User: An arginine in a loop of the bacterial small ribosomal subunit protein bS18 lies against a phenylalanine of this antibody Fv. What surrounds it?

Target: MKKQRTNRSRRHSTPESRRRVDINAEAIDFRNTDLLRKFTTESGRILPRRITGMPAKLHRKLTQEIKRARNLLLLK

Starting Fv: VH: QVQLQQSGPELVRPGASVKMSCKASGYTFTSHFMHWVKQRPGQALEWIGMILVKNDNVTLNQKFRGKATLNVDKSSNTAYMQLSSLTSEDSAVYYCARDHKGLDYWGQGTTLTVSS VL: DIQMTQSPASLSASVGETVTITCRASENVRNYLTWYQQKQGKSPQLLVYNADNLGEGVPSRFSGSGSGTQFSLKINSLQPEDFGGYFCQHRHQVPLTFGGGTKLEVK

In silico complex, binder last:
Amino acid sequence: MKKQRTNRSRRHSTPESRRRVDINAEAIDFRNTDLLRKFTTESGRILPRRITGMPAKLHRKLTQEIKRARNLLLLK
Amino acid sequence: QVQLQQSGPELVRPGASVKMSCKASGYTFTSHFMHWVKQRPGQALEWIGMILVKNDNVTLNQKFRGKATLNVDKSSNTAYMQLSSLTSEDSAVYYCARDHKGLDYWGQGTTLTVSS
Amino acid sequence: DIQMTQSPASLSASVGETVTITCRASENVRNYLTWYQQKQGKSPQLLVYNADNLGEGVPSRFSGSGSGTQFSLKINSLQPEDFGGYFCQHRHQVPLTFGGGTKLEVK
């Protein structure tokens, strides 16, 4: 059996515009729980940086604000 | 200008319930938390809880579970707190306060007196 | 619950003096610490947020410092309008507890 494969190899990520979440850093805030919830899984894990497409500094802020929201019982 | 106008003083009997209001103006009501705070003379302030107005998400101090109920009416820019099963320990001044970077605007306070 | 221990409970000072009020948290609250002023019979007013940022319209003679579990509010060159109550609040986790307060009185 001959296996035909189109070259669907991609870099490890989606197009740069989709890979980068173009979010104002001010919007990443513990008070904006609807936005923060989009960056957690159903089990509550924070999405890894490769999935969010965020710069390292912005992803650290995301993590901090999610943890703060949890301390305030705004997120599970 | 941001203003929080609270309802007038209340005199009630033990066992009753009371509902007090906090009308907000001068800012986008749905963009902020509203907090409620209890102050008895000579005692530290007590945080009762907060409501994220946008989605009605309430977080209460465990001490006030079953005592306080927080609600909002977005159409009137008004926050409400109901206190139930009142006792003399509930006699206090109650404040609403907007949260922006800390509690930056406070209402004038509602005095509740619970008297037999 | 995180306890906020504020000292001194009361303080007498004269106009022109510099005073410092402290607040200690029983657990690390990072920089999520606010200071409020409350004059007799009035609503509280925000002085300092996130430990060391002045609230809008707050005179520069006020300053906050500290992080973790130890915080201070300093008032340089007291003015007559500065006498009254002062208290801190942490905003790290529920419940958002207040300190017991400091009453600043004229000597």

Advisor: That arginine is R31. Target residues have no prefix, while H: and L: mark the antibody's heavy and light chains, each numbered sequentially. All structures and binding changes here are computed predictions, not laboratory measurements.

H:F33 rests against R31 and L74, H:T59 lies against L73, and H:K54 forms a salt bridge with D34. L:Y32 hydrogen-bonds to Q64 and leans on R68, which also has the positive L:R91 nearby. L:Q93 touches N71, while L:V94 makes a backbone-to-backbone hydrogen bond with N71 and contacts L72 and L73. Each variant is compared with the parent, the best design so far.

User: Does H:F33I with L:Y32P and L:V94I compromise binding relative to the parent?

Advisor: Yes, predicted binding suffers greatly. The aromatic rings against R31, L74 and R68 disappear, and proline cannot replace tyrosine's hydrogen bond to Q64. These are plausible costs, but the variant has no reliable pose to confirm them.

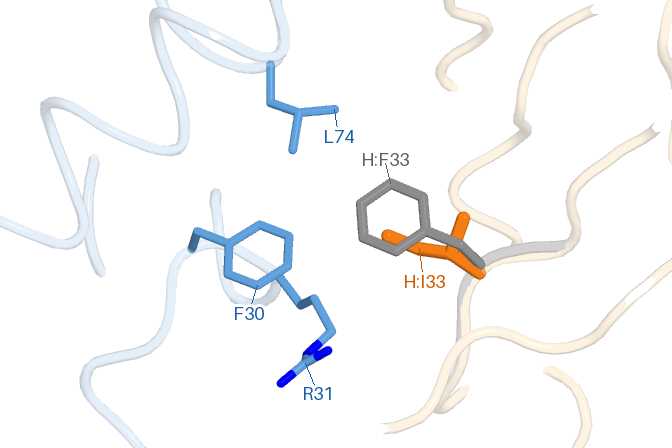
H:F33I is laid onto the parent's pose, with the old side chain gray, the new one orange and target residues F30, R31 and L74 blue. Throughout, dashed lines are the polar contacts of just the one model drawn; the text follows the consensus of the predictions, so the two can differ.

User: Verdict on H:L52F, H:T59R and L:V94I?

Advisor: Strongly detrimental, by prediction. In the parent, H:T59 and L:V94 both meet L73, and H:L52 grazes R31 and T33. All three side chains grow, so crowding is possible, though the new contacts are uncertain.

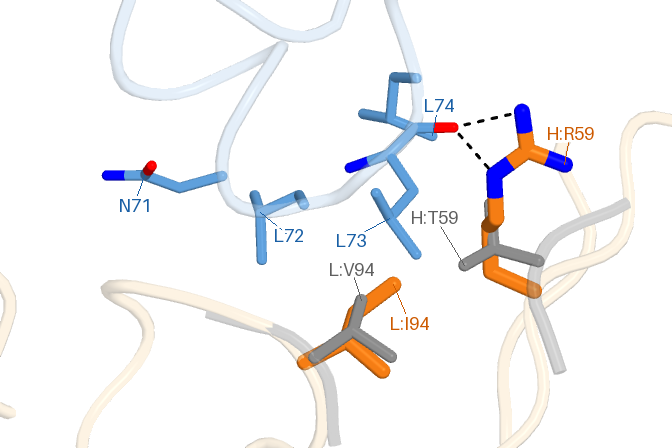
L:V94I and H:T59R appear with N71, L72, L73 and L74.

User: Would the variant with H:N55K and L:R91M bind more weakly than the parent, or more strongly?

Advisor: Probably neither; the predictions are roughly equal. H:N55 only brushes T33, whereas lysine forms a salt bridge with D34 but approaches the positive R37. L:M91 removes a like charge beside R68 and hydrogen-bonds to it through the backbone. These apparent gains bring no net advantage, so the parent stays.

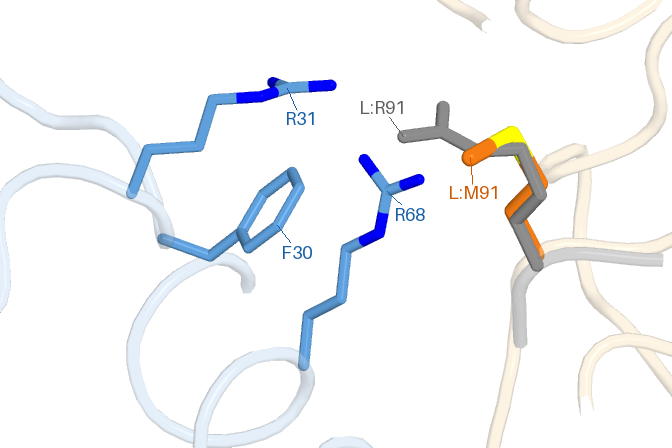
L:R91M is shown with F30, R31 and R68.

User: Is H:F33Y with L:V29I likely to harm binding?

Advisor: Yes, the predicted harm is large. Tyrosine adds a hydroxyl to the ring against R31 and L74, while L:V29 has no stable target contact to lose. The variant cannot be placed reliably, and the old contacts do not explain the drop.

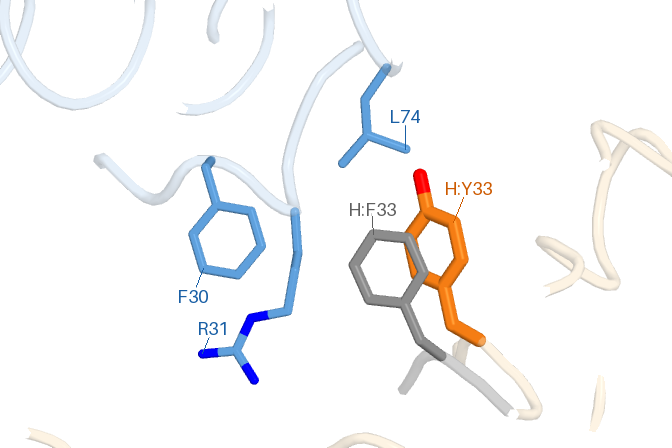
H:F33Y is shown with F30, R31 and L74.

User: Do H:K54R, L:Q93Y and L:L96Y compromise binding?

Advisor: Yes, severely, in the prediction. Arginine keeps the charge that pairs with D34 but alters its shape. The tyrosines add bulk where L:Q93 meets N71 and L:L96 skims L72. With no dependable pose, a poor fit is only a guess.

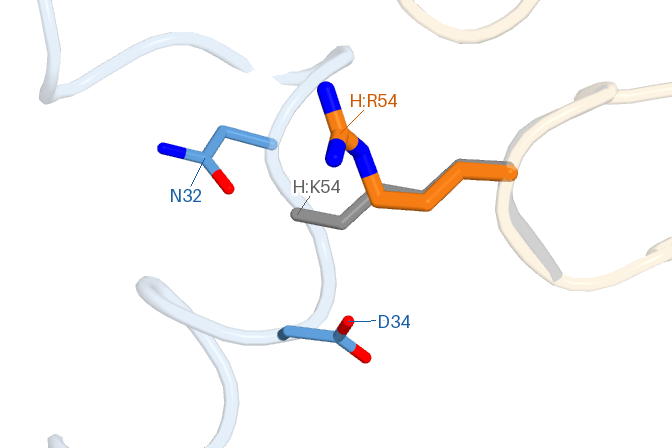
H:K54R is laid onto the parent's pose beside N32 and D34.

User: What is the verdict on H:F33Q, H:L52D and H:T59H?

Advisor: Highly detrimental to modelled binding. Polar groups replace the ring against R31 and L74 and the leucine near T33, while histidine replaces the small threonine against L73. Lost nonpolar packing may matter, but the new arrangement is unresolved.

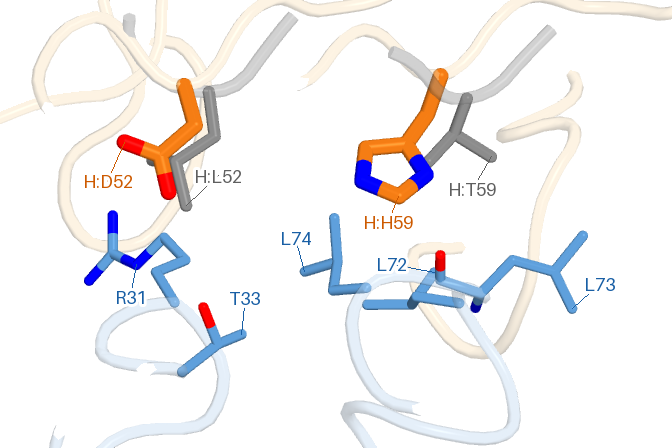
H:T59H and H:L52D appear with R31, T33, L73 and L74.

User: Would H:T59F with L:R30H make binding weaker or stronger?

Advisor: Much weaker, the prediction suggests. L:R30 only grazes Q64, while H:T59 sits against L73. Phenylalanine generally suits a leucine neighbor, but there may be too little room here. No trustworthy pose emerges, and either change could be responsible.

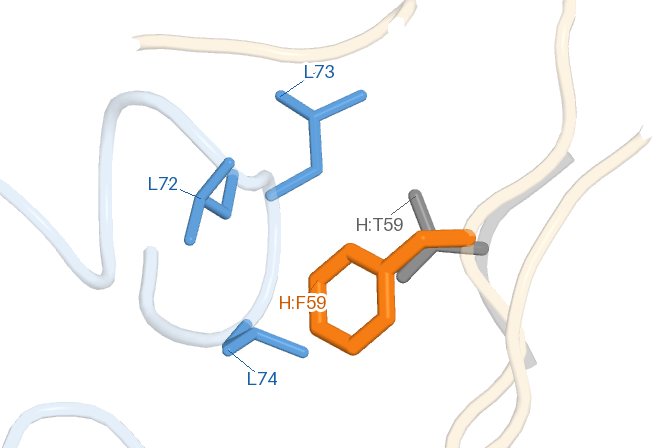
H:T59F is laid onto the parent's pose beside L72, L73 and L74.

User: Are H:N57L, H:D99W and H:H100Y likely to be harmful?

Advisor: Yes, a large loss of binding is expected. In the parent, H:N57 lightly touches L74, and H:D99 and H:H100 lightly touch R31. Trading a negative charge near that arginine for a bulky ring could be costly, although the variant's contacts remain unknown.

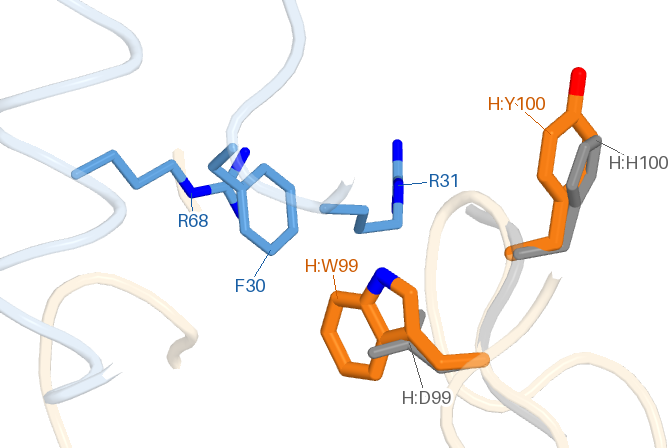
H:D99W and H:H100Y are laid onto the parent's pose with F30, R31 and R68.

User: Does combining H:F33D, H:L52D and L:Y32R compromise binding?

Advisor: Yes, computed binding falls sharply. The aspartates might attract R31, but the ring covering it and L74 is gone. Arginine also puts a positive charge where tyrosine meets R68. Both explanations are inferences, since the variant has no convincing placement.

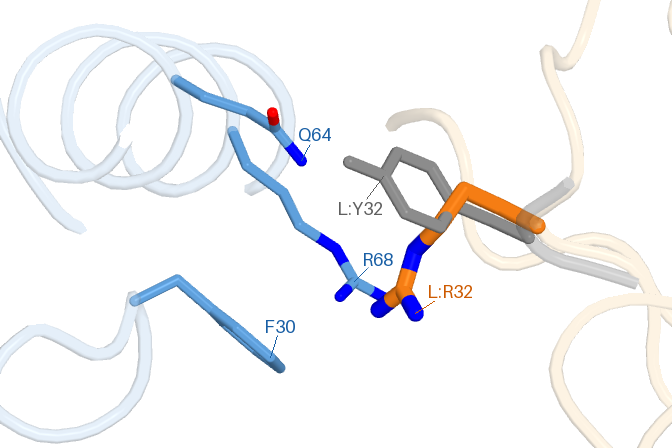
L:Y32R is laid onto the parent's pose with F30, Q64 and R68.

User: Verdict on H:F33Y, L:Y32A and L:R91K?

Advisor: Very detrimental, as predicted. Alanine is probably too short to reproduce tyrosine's contacts with Q64 and R68, and lysine retains the positive charge near R68. The pose is uncertain, and the effect of H:F33Y beside R31 cannot be separated out.

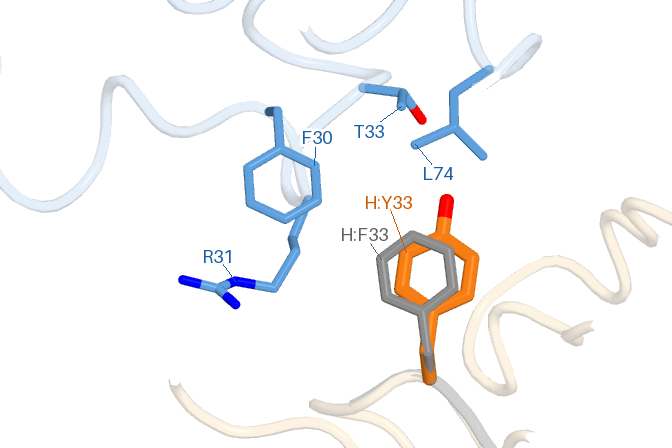
H:F33Y is laid onto the parent's pose with R31, T33 and L74.

User: Would the variant with H:N57K and L:Q93E bind more weakly or more strongly?

Advisor: Probably neither; modelled binding is about equal. Lysine turns a glancing contact with L74 into fuller packing, and glutamate lies against N71 much as the similarly shaped glutamine does. The starting design remains the parent.

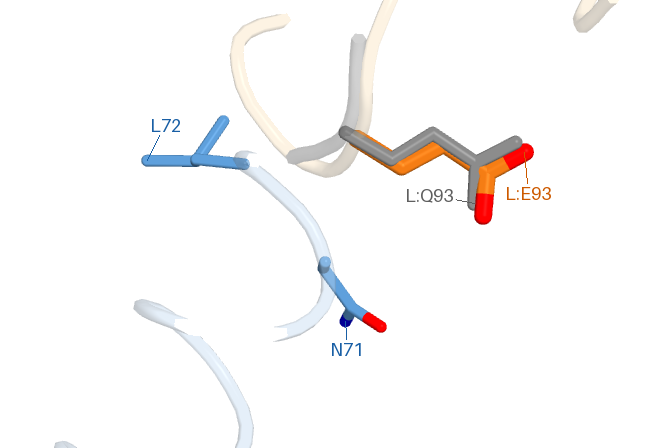
L:Q93E is shown with N71 and L72.

User: Is H:N57K with H:L103M and L:R91M likely to harm binding?

Advisor: No, it is predicted to help. L:M91 again removes the like charge beside R68 and makes a backbone hydrogen bond to it. The light contact at H:57 moves from L74 to L73, and H:103 has no steady target contact before or after.

Relieving repulsion is a plausible benefit, but L:R91M and H:N57K each also occur in a neutral variant, so the credit belongs to the combination. All three changes carry forward.

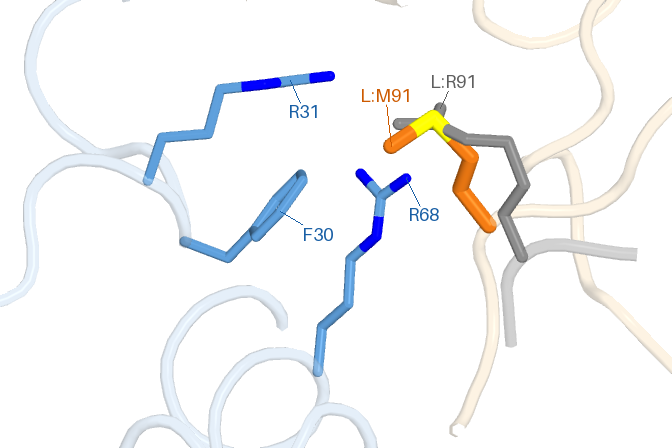
L:R91M appears with F30, R31 and R68.

User: Do H:F33Y, H:L52Q and L:G55A compromise binding relative to this new parent?

Advisor: No, they improve predicted binding. H:Y33 keeps the ring against R31 and L74 and adds a hydrogen bond to the backbone of R31. H:Q52 brushes R31 as well as the T33 that leucine grazes, and L:55 still makes no lasting contact.

The new bond may help, yet H:F33Y also occurs in two much poorer variants, so the accompanying residues seem to matter. All three changes join the parent.

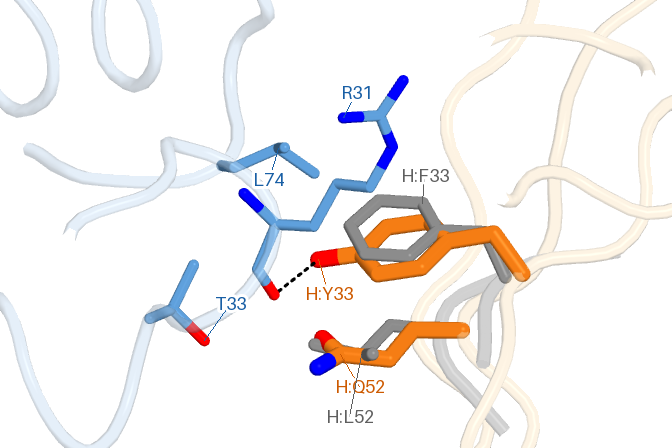
H:F33Y and H:L52Q appear with R31, T33 and L74.

User: Verdict on H:Q52H with H:K54W?

Advisor: Strongly detrimental in the prediction. H:52 gives up its light contacts with R31 and T33, H:54 loses its salt bridge with D34, and neither new residue engages the target steadily. The bond from H:Y33 to R31 also disappears. Tryptophan cannot supply the charge that suits D34, which may explain part of the loss.

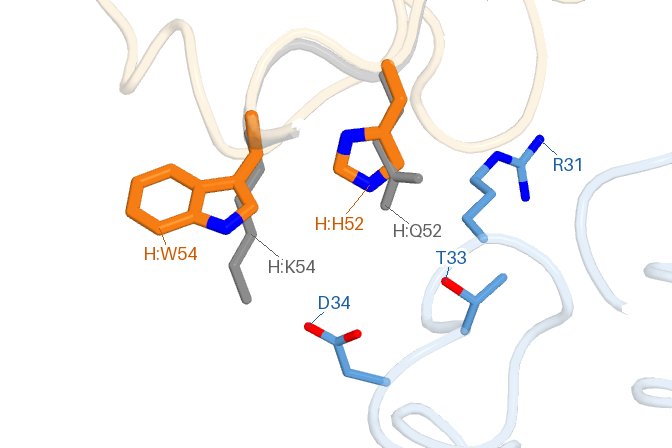
H:Q52H and H:K54W appear with R31, T33 and D34.

User: Would H:Y33F with H:Q52W weaken binding or strengthen it?

Advisor: It is expected to weaken it greatly. Phenylalanine still rests on R31 and L74 but lacks the hydroxyl that bonds to the target backbone. Tryptophan, like glutamine, only skims R31 and T33. This fits a useful role for the hydroxyl, though bulk at H:52 may also hurt.

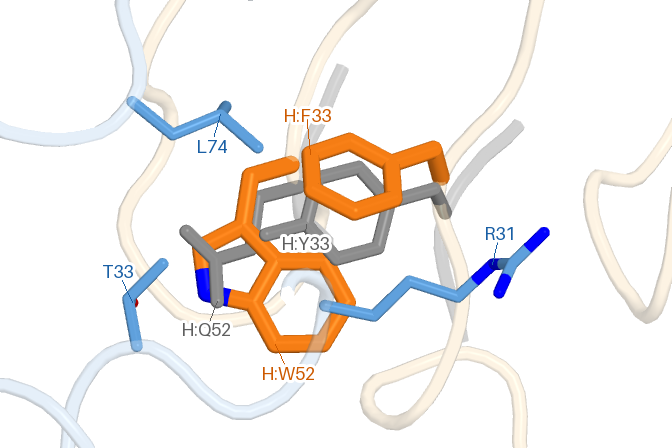
H:Y33F and H:Q52W appear with R31, T33 and L74.

User: Are H:K57R, L:Y32R and L:V94P likely to harm binding?

Advisor: Yes, the computed loss is large. In this parent H:K57 lies against L74, L:Y32 meets Q64 and R68, and L:V94 bonds to the backbone of N71. Proline lacks an amide hydrogen and could disrupt that pairing, while L:R32 could repel R68. No reliable pose is available to check either idea.

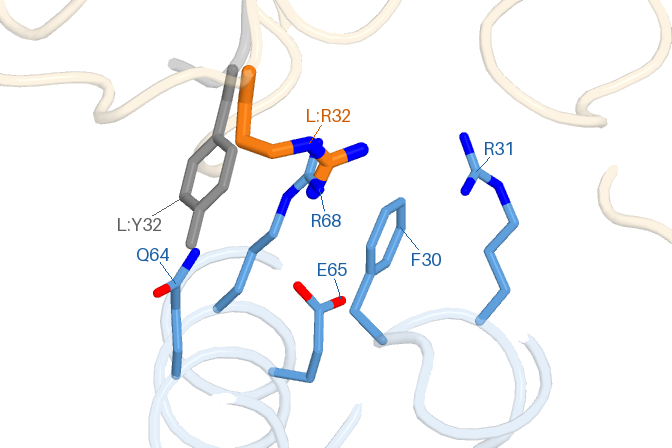
L:Y32R is laid onto the parent's pose with Q64, E65 and R68.

User: Does H:N55K with L:Y32N compromise binding?

Advisor: No, it is a predicted improvement. H:55 goes from no stable contact to a salt bridge with D34, despite the nearby R37. L:N32 stays against R68 and hydrogen-bonds to it instead of Q64. L:R30 now lies against Q64 and bonds to it, and H:K57 bonds to the backbone of L73.

The smaller asparagine may let this polar network rearrange, but neither change is tested alone. Both carry forward.

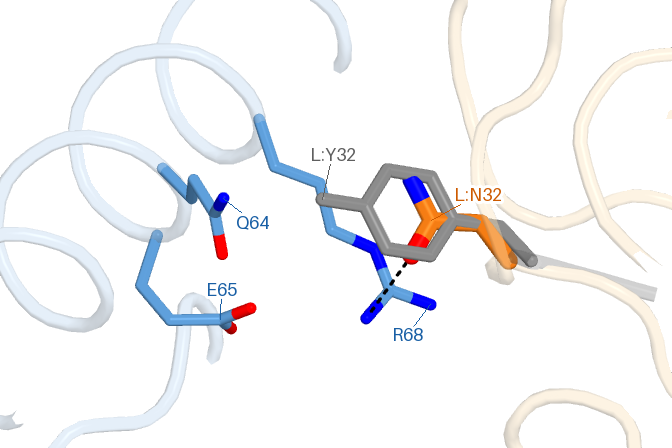
L:Y32N is shown with Q64, E65 and R68.

User: Verdict on H:K55E, H:K101R and L:H92R?

Advisor: Detrimental to predicted binding, so the parent stays. Glutamate reverses the situation at H:55, pairing with R37 while sitting near the negative D34. H:R101 preserves a salt bridge with E26, and L:92 still only grazes R68, N71 and L72. Hydrogen bonds from L:R30 to Q64 and L:N50 to R68 vanish, so the cost may lie in either chain.

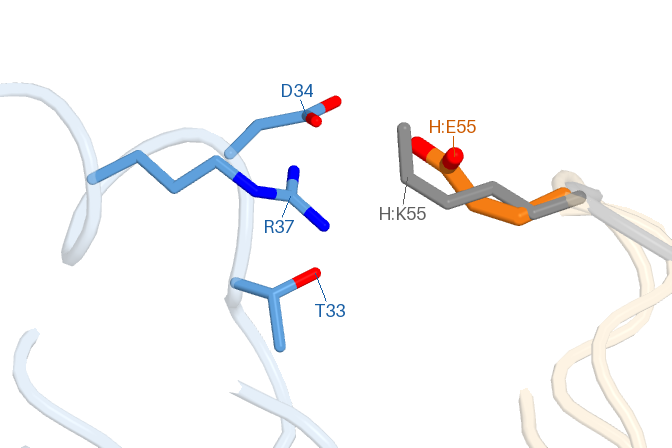
H:K55E is shown with T33, D34 and R37.

User: Which design comes out best overall?

Advisor: The one carrying H:F33Y, H:L52Q, H:N55K, H:N57K, H:L103M, L:Y32N, L:G55A and L:R91M. Its predicted binding is far better than the starting design's, and its interface is modelled with confidence.

Final Fv: VH: QVQLQQSGPELVRPGASVKMSCKASGYTFTSHYMHWVKQRPGQALEWIGMIQVKKDKVTLNQKFRGKATLNVDKSSNTAYMQLSSLTSEDSAVYYCARDHKGMDYWGQGTTLTVSS VL: DIQMTQSPASLSASVGETVTITCRASENVRNNLTWYQQKQGKSPQLLVYNADNLAEGVPSRFSGSGSGTQFSLKINSLQPEDFGGYFCQHMHQVPLTFGGGTKLEVK

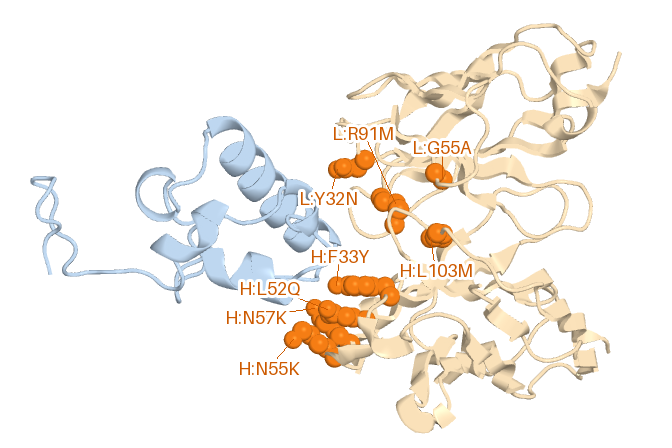
The whole final complex shows the target in pale blue and the binder in pale orange, with side chains that differ from the start as orange spheres.

User: What does this target want from a binder?

Advisor: Around R31, the predictions favor a tyrosine at H:33 that covers R31 and L74 and bonds to the target backbone, with H:D99 supplying a salt bridge. Nearby, H:M50 rests on L74 and the polar H:Q52 bonds to T33. Lysines suit the acidic residues, with H:K54 and H:K55 at D34 and H:K101 at E26.

Around R68, they favor uncharged partners: asparagines at L:32 and L:50 and methionine at L:91, while L:R30 holds Q64. Along N71 to L73, they favor compact side chains at H:T59 and L:V94, packing from L:Q93, and hydrogen bonds to the target backbone from H:K57 and the main chain of L:V94.

They disfavor variants that lose the ring at H:33 or the lysine at H:54, put rings at H:52, enlarge H:59, or introduce arginine at L:32 or proline at L:94. Every variant combines changes, so these preferences are best supported as a set.